Q: The target is the bacterial sulfur carrier protein ThiS: MMELTVNGKKQQFENVSNIIDLLNALEIQRDQVAVMVNGDVIRRADHPTTQLHDGDAVEIITIVGGGA

The starting nanobody, numbered sequentially, is: QVQLQESGGGLVQAGGSLRLSCAASRSLDNIFMVNWYRQPPGMQRELVATILGGGKTNYADSVKGRFTISRDRARNTVYLQMNSLKPEDTGVYYCNALYLLPDKRSAYEYWGQGTQVTVSS

The two are predicted to dock like this:
Amino acid sequence: MMELTVNGKKQQFENVSNIIDLLNALEIQRDQVAVMVNGDVIRRADHPTTQLHDGDAVEIITIVGGGA
Amino acid sequence: QVQLQESGGGLVQAGGSLRLSCAASRSLDNIFMVNWYRQPPGMQRELVATILGGGKTNYADSVKGRFTISRDRARNTVYLQMNSLKPEDTGVYYCNALYLLPDKRSAYEYWGQGTQVTVSS
Repeated sequence: MMELTVNGKKQQFENVSNIIDLLNALEIQRDQVAVMVNGDVIRRADHPTTQLHDGDAVEIITIVGGGA
Repeated sequence: QVQLQESGGGLVQAGGSLRLSCAASRSLDNIFMVNWYRQPPGMQRELVATILGGGKTNYADSVKGRFTISRDRARNTVYLQMNSLKPEDTGVYYCNALYLLPDKRSAYEYWGQGTQVTVSS
């Protein structure tokens, strides 16, 4: 059981250890987001290897459009 | 619609400096982040530097201590100061901006057309 603050809201998670696990638990597609952990931008390539810990603050921003 | 226009690229000798500019057609007050990416010849585009809406910056390890990203809100422009340039810094540099929507959970993403940087040995 891990508690994270996700987009400013505290939530409890089971079986979450890295960013990919979190995105899966939230049903978010990884190629459509920008992620920060504790104020640090995490590159998409680093999502699978970035461990999350109890009390981490995570910001997940969904990219929904824009121009080229 | 937001337009991003990069400028400041060119040919420079190793050890030299360049300053890239990314001029936005819309205020930078509502950004989530502005990024500089680069695409070396024959390689995939890679993230170089980020400035967040709150002003915090992040850098790729390969450029830390040499590059500085900054923002001029009055000119709606983000800069990349590149010092101690190396031939491996050669590539097309792209400005990328994520503008936050009112729900603060979504963003529109925009890209510039790129500016060429060539560092000769």

Every structure and binding effect here is computed rather than measured.

Q: What do the nanobody edits N58V and S106Y do? Asn58 in CDR2 grazes the target's Gly39, Asp40 and Val41, and Ser106 in CDR3 rests against its Val64.

A: Predicted affinity is about the same, so the starting design remains the baseline. Val58 finds no steady partner, and Tyr106 lies against the target's Thr62 instead, perhaps an even trade.

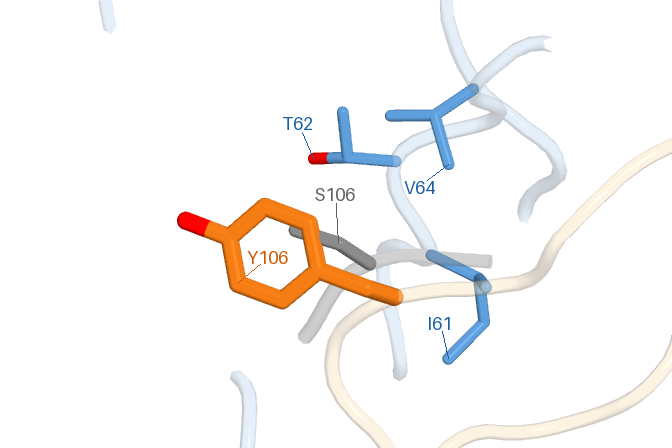
S106Y near the target's Ile61, Thr62 and Val64, with the old side chain gray, the new one orange and target residues blue. Throughout, dashed lines are the polar contacts of just the one model drawn; a bond that most other predictions lack is treated as absent in the text.

Q: And R105Q with Y108F, both in CDR3? Arg105 makes a backbone hydrogen bond with the target's Thr62, while Tyr108 covers its Val64, Gly65 and Gly66.

A: Predicted binding hardly moves, and the baseline stays. Gln105 and Phe108 keep the same contacts, so the charge and the hydroxyl seem dispensable here.

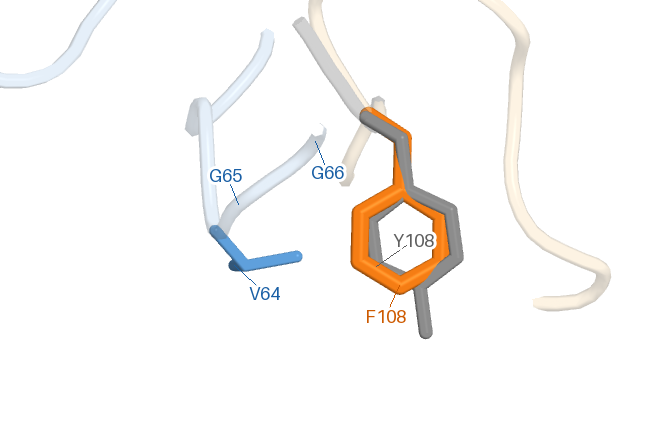
Y108F beside the target's Val64, Gly65 and Gly66.

Q: What about S106K and A107L? Ser106 touches the target's Val64, and Ala107 pairs its backbone with the target's Thr62 and Val64.

A: This mutant is predicted to bind worse. It has no reliable modelled placement, so no contacts explain the loss, though leucine may crowd the paired backbones.

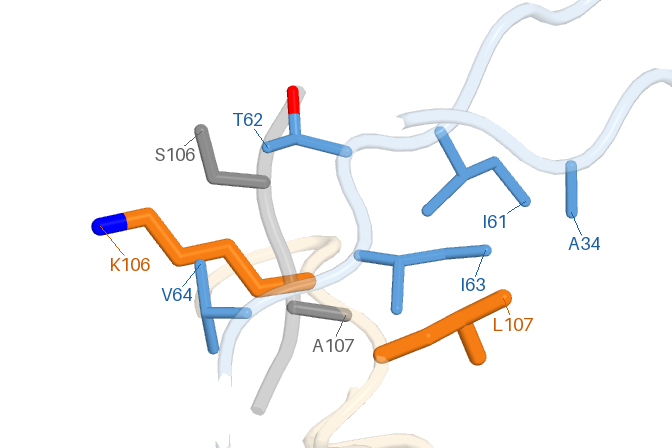
A107L and S106K with the target's Ala34 and Ile61 through Val64.

Q: Suppose N58S and S106R replace the light contact near the target's Asp40 and the serine against its Val64?

A: The prediction is essentially unchanged, as is the baseline. Ser58 has no lasting contact, and Arg106 still meets Val64. Since a long positive side chain fits at 106, suspicion for the previous loss shifts toward Leu107.

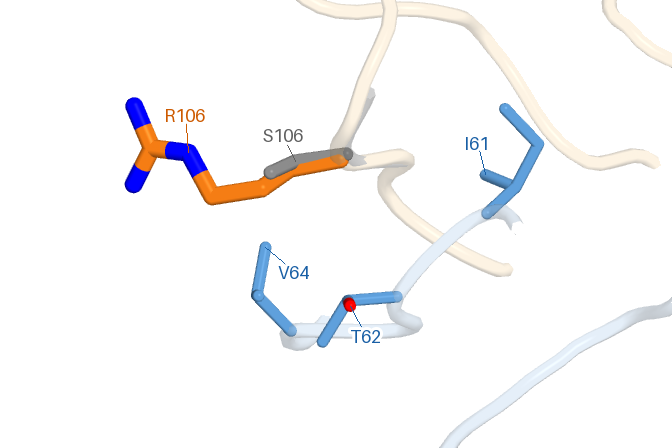
S106R near the target's Ile61, Thr62 and Val64.

Q: How do K104M and Y110L fare? In CDR3, Lys104 brushes the target's Ile61, and Tyr110 lies over its Gly66 and Gly67.

A: Predicted affinity falls. The binding arrangement is too uncertain to interpret, although a flat ring may suit exposed glycine backbone better than leucine does.

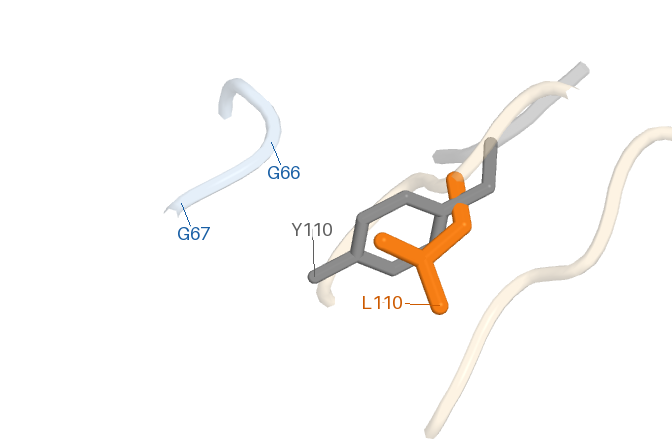
Y110L by the target's Gly66 and Gly67.

Q: What happens with R105Y and S106L, where arginine bonds through its backbone to the target's Thr62 and serine contacts its Val64?

A: The mutant is predicted to bind better and becomes the baseline. Tyr105 keeps the backbone bond, leans on the target's Asn7 and Glu59, and hydrogen bonds to Asn7's backbone. Leu106 sits against Thr62, and the nanobody's Glu109 shifts its backbone bonds along the target's tail. The added coverage probably helps, but neither edit is isolated.

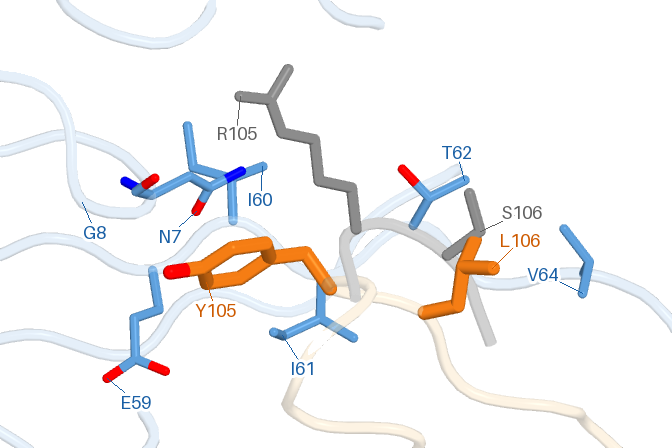
R105Y and S106L among the target's Asn7, Gly8, Glu59 through Thr62, and Val64.

Q: Next come L98Q and L100T. These CDR3 leucines contact the target's Ile63 and Ile61, respectively.

A: Predicted affinity drops. Gln98 only skims Ile63, and Thr100 has no stable contact. These polar replacements likely leave the two hydrophobic isoleucines poorly covered.

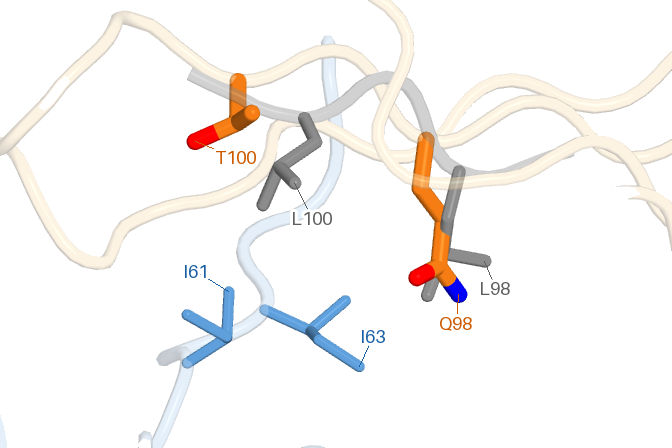
L98Q and L100T opposite the target's Ile61 and Ile63.

Q: And N58D with Y105L? In this baseline, Asn58 touches the target's Arg43, while Tyr105 reaches its Asn7, Glu59 and Thr62.

A: The pair is predicted to bind worse. Asp58 forms a salt bridge with Arg43 but sits near the target's negative Asp46, which may cancel the benefit. Leu105 still touches Asn7 and bonds to Thr62, but loses the Asn7 hydrogen bond and the Glu59 contact.

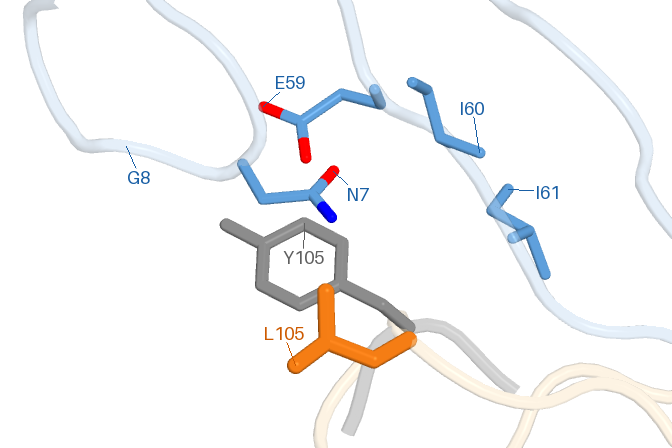
Y105L near the target's Asn7, Gly8 and Glu59 through Ile61.

Q: What of Y105R and Y108Q? The first tyrosine spans the target's Asn7 and Glu59, the second its Val64 and Gly66.

A: Predicted affinity falls sharply. Arg105 keeps the Asn7 contact and Thr62 bond but gives up the Asn7 hydrogen bond and Glu59, while Gln108 touches only Val64. Shrinking both patches together plausibly accounts for the loss.

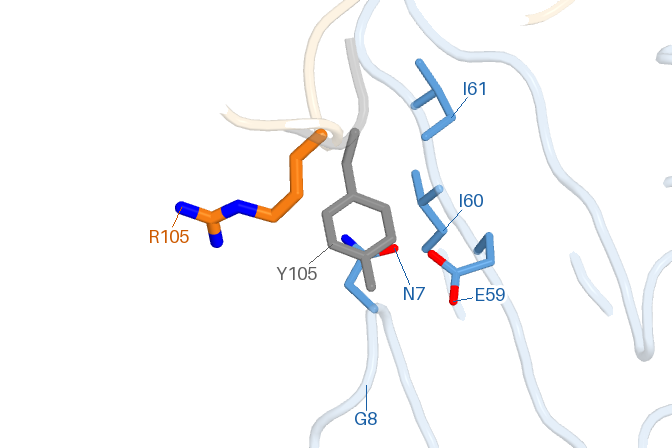
Y105R with the target's Asn7, Gly8 and Glu59 through Ile61.

Q: How about Y105K and A107M? Both original residues bond to the backbone of the target's Thr62, with Tyr105 also reaching Asn7 and Glu59, and Ala107 reaching Val64.

A: This mutant is predicted to bind far worse. No trustworthy complex emerges to show why, but a larger residue at 107 again accompanies a loss.

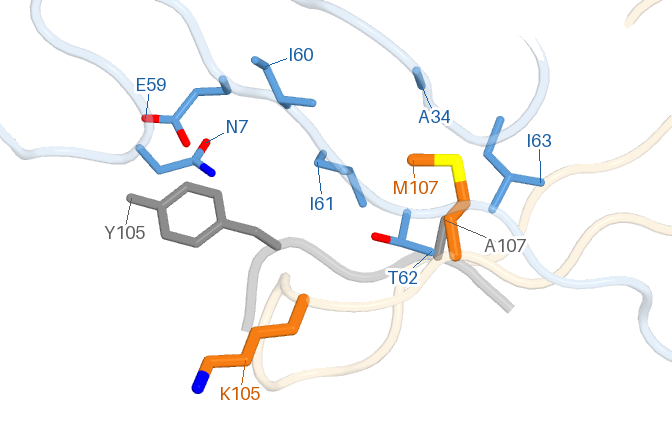
A107M and Y105K amid the target's Asn7, Ala34 and Glu59 through Ile63.

Q: What if Y59W accompanies A107L? The nanobody's Tyr59, in CDR2, has faint contact with the target's Arg43, and Ala107 lies along its Thr62 and Val64.

A: Predicted binding is much worse, again without a dependable placement. Every mutant enlarging Ala107 so far loses ground, suggesting little room there, though each carries another edit.

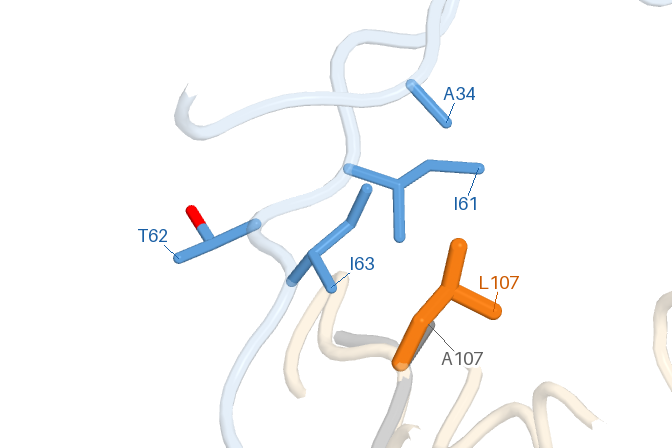
A107L facing the target's Ala34 and Ile61 through Ile63.

Q: And N58Y with L100R, where asparagine meets the target's Arg43 and leucine its Ile61?

A: Predicted affinity rises, making this the new baseline. Tyr58 rests against Arg43, while Arg100 retains the Ile61 contact and adds a salt bridge to the target's Glu59. Unlike threonine, arginine seems long enough to serve both neighbours, although Tyr58 may share the credit.

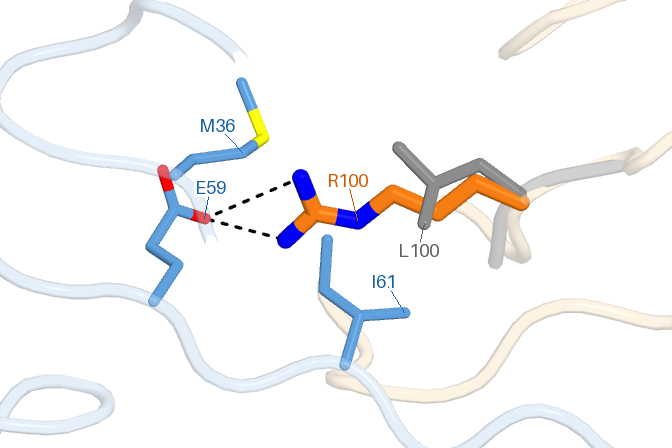
L100R near the target's Met36, Glu59 and Ile61.

Q: What do Y105S and E109Y do? Tyr105 contacts the target's Asn7, Glu59 and Thr62, while Glu109 touches its Ile63 and bonds to the backbone at Val64 and Gly66.

A: Predicted affinity holds level, and the baseline stands. Ser105 keeps only the Thr62 bond. Tyr109 spreads over Ile63, Gly66 and Gly67 and bonds to Gly65's backbone, while the nanobody's Trp111 gains a hydrogen bond to Gly66. Gains along the tail may offset the missing ring at 105.

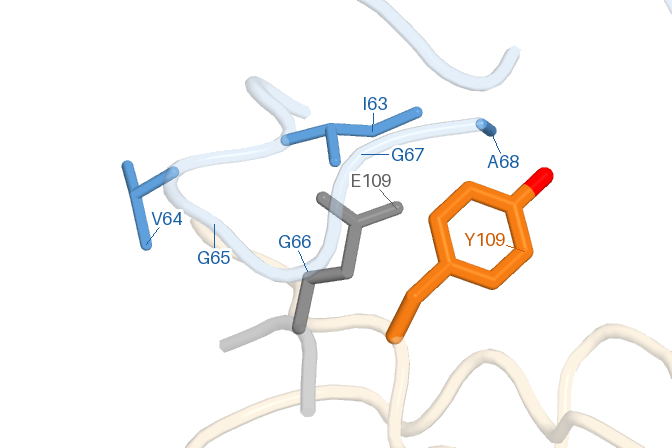
E109Y along the target's Ile63 through Ala68.

Q: How do A107G and Y110W turn out? Ala107 pairs with the target's Thr62 and Val64, and Tyr110 touches its Gly66.

A: The mutant is predicted to bind much worse. Gly107 keeps the backbone bonds and Trp110 covers Gly66 and Gly67, but the nanobody shifts, and its Phe32 leaves the target's Ala34 and Val41. Glycine may loosen the loop, or tryptophan's bulk may displace it.

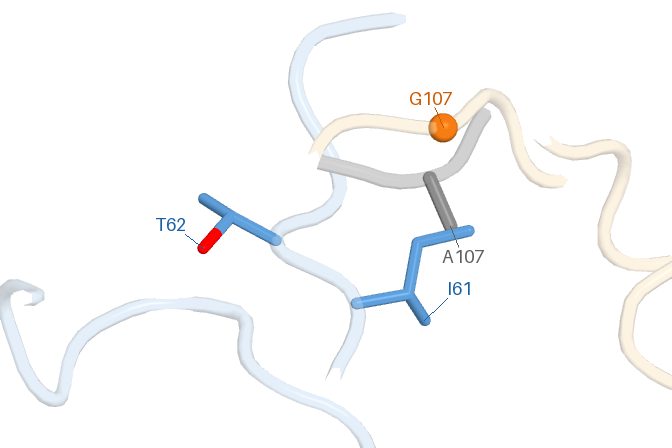
A107G by the target's Ile61 and Thr62, with the old binder overlaid on the new pose.

Q: What about L52N and Y105E? Leu52 in CDR2 sits against the target's Val41, and Tyr105 against its Asn7 and Glu59.

A: There is a large fall in predicted affinity. Asn52 leaves Val41 and merely grazes the target's Met36. Glu105 still touches Asn7 and bonds to Thr62, but loses tyrosine's other contacts. Lost hydrophobic contact and repulsion from Glu59 could both contribute.

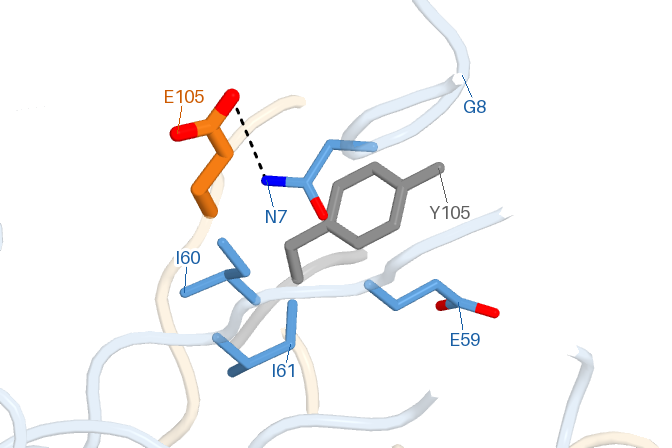
Y105E near the target's Asn7, Gly8 and Glu59 through Ile61.

Q: And F32S with Y110E? Phe32 in CDR1 nestles among the target's Ala34, Met36, Val41 and Ile61, while Tyr110 contacts its Gly66.

A: Predicted affinity drops steeply. Neither new residue holds a contact, and the nanobody's Tyr58 and Arg100 lose their partners too. Serine is probably too small and polar for that hydrophobic patch, and glutamate offers glycine no flat surface.

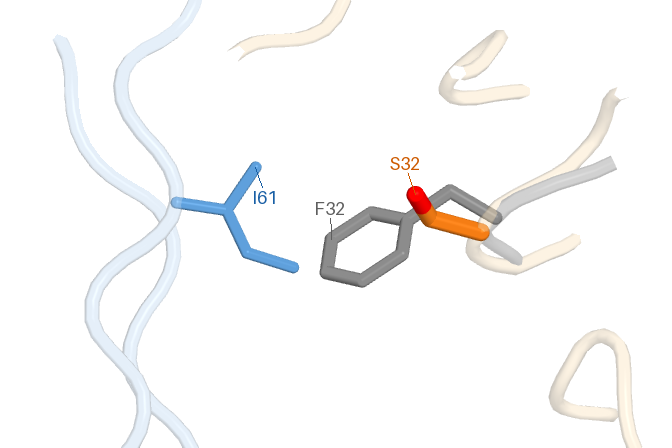
F32S near the target's Ile61, with the old binder superimposed on the new pose.

Q: What follows from F32L and Y108R? Phe32 occupies that same patch, and Tyr108 covers the target's Val64 and Gly66.

A: This mutant is predicted to bind better and takes over as the baseline. Leu32 keeps Val41 and Ile61, while Arg108 keeps Val64 and hydrogen bonds to the backbone of the target's Gly65. That bond may help, but the contacts explain the gain only partly, since others disappear, including Arg100's with Ile61.

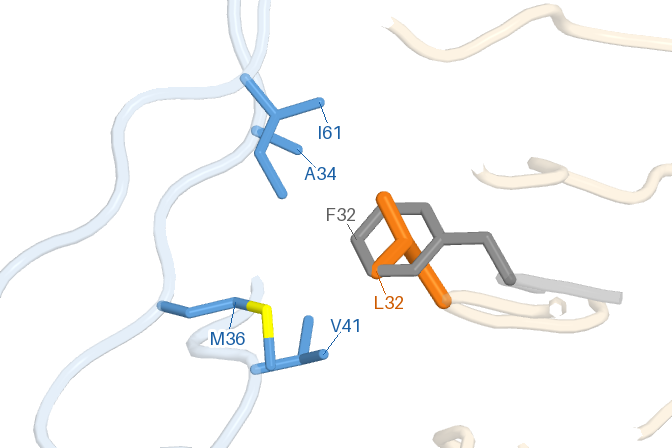
F32L among the target's Ala34, Met36, Val41 and Ile61.

Q: How do L32Y and L52M fare? Both leucines touch the target's Val41, and Leu32 also meets its Ile61.

A: The pair is predicted to bind far worse. Met52 keeps Val41, but Tyr32 contacts only Ile61, and the nanobody's Arg100 loses its salt bridge to Glu59. Since phenylalanine fits at 32, tyrosine's hydroxyl may be unwelcome, though methionine could also matter.

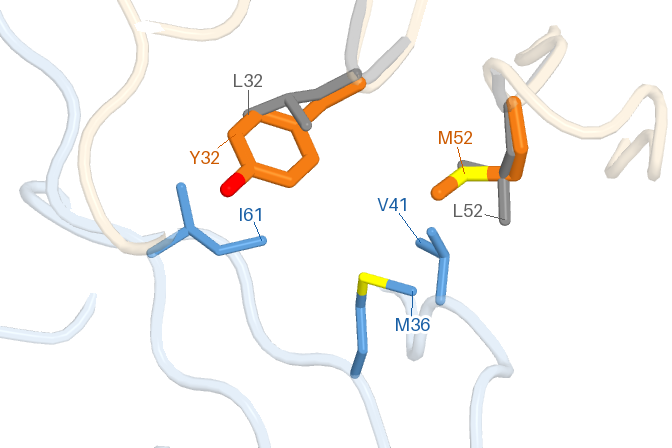
L32Y and L52M near the target's Met36, Val41 and Ile61, with the old binder overlaid on the new pose.

Q: Which design comes out best overall?

A: The one carrying F32L, N58Y, L100R, R105Y, S106L and Y108R. It is predicted to bind far better than the start, with a confidently modelled interface. Its sequence is: QVQLQESGGGLVQAGGSLRLSCAASRSLDNILMVNWYRQPPGMQRELVATILGGGKTYYADSVKGRFTISRDRARNTVYLQMNSLKPEDTGVYYCNALYRLPDKYLAREYWGQGTQVTVSS

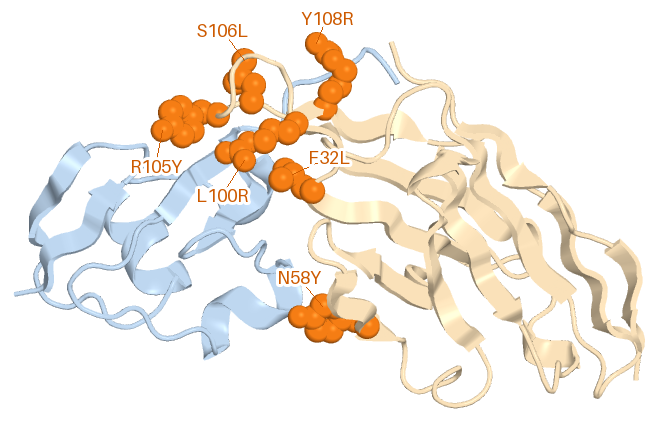
The final complex, with the target pale blue, the binder pale orange and side chains differing from the start as orange spheres.

Q: What does ThiS want from a binder?

A: The predictions favor a CDR3 whose backbone pairs with the target's Thr62 and Val64 through positions 105 and 107, with alanine at 107. They favor hydrophobic residues at 32, 52 and 98, leucines in the best design, to cover the target's Val41, Ile61 and Ile63, and leucine at 106 against its Thr62.

Around that core, they favor arginine at 100 for the target's Glu59, tyrosine at 105 for Asn7, tyrosine at 58 for Arg43 and arginine at 108 for Val64 and Gly65. Because edits come in pairs, individual credit remains uncertain. The predictions argue against resizing Ala107, replacing Tyr110, putting polar residues at 32, 52 or 98, and placing negative charges near the target's Asp46 or Glu59.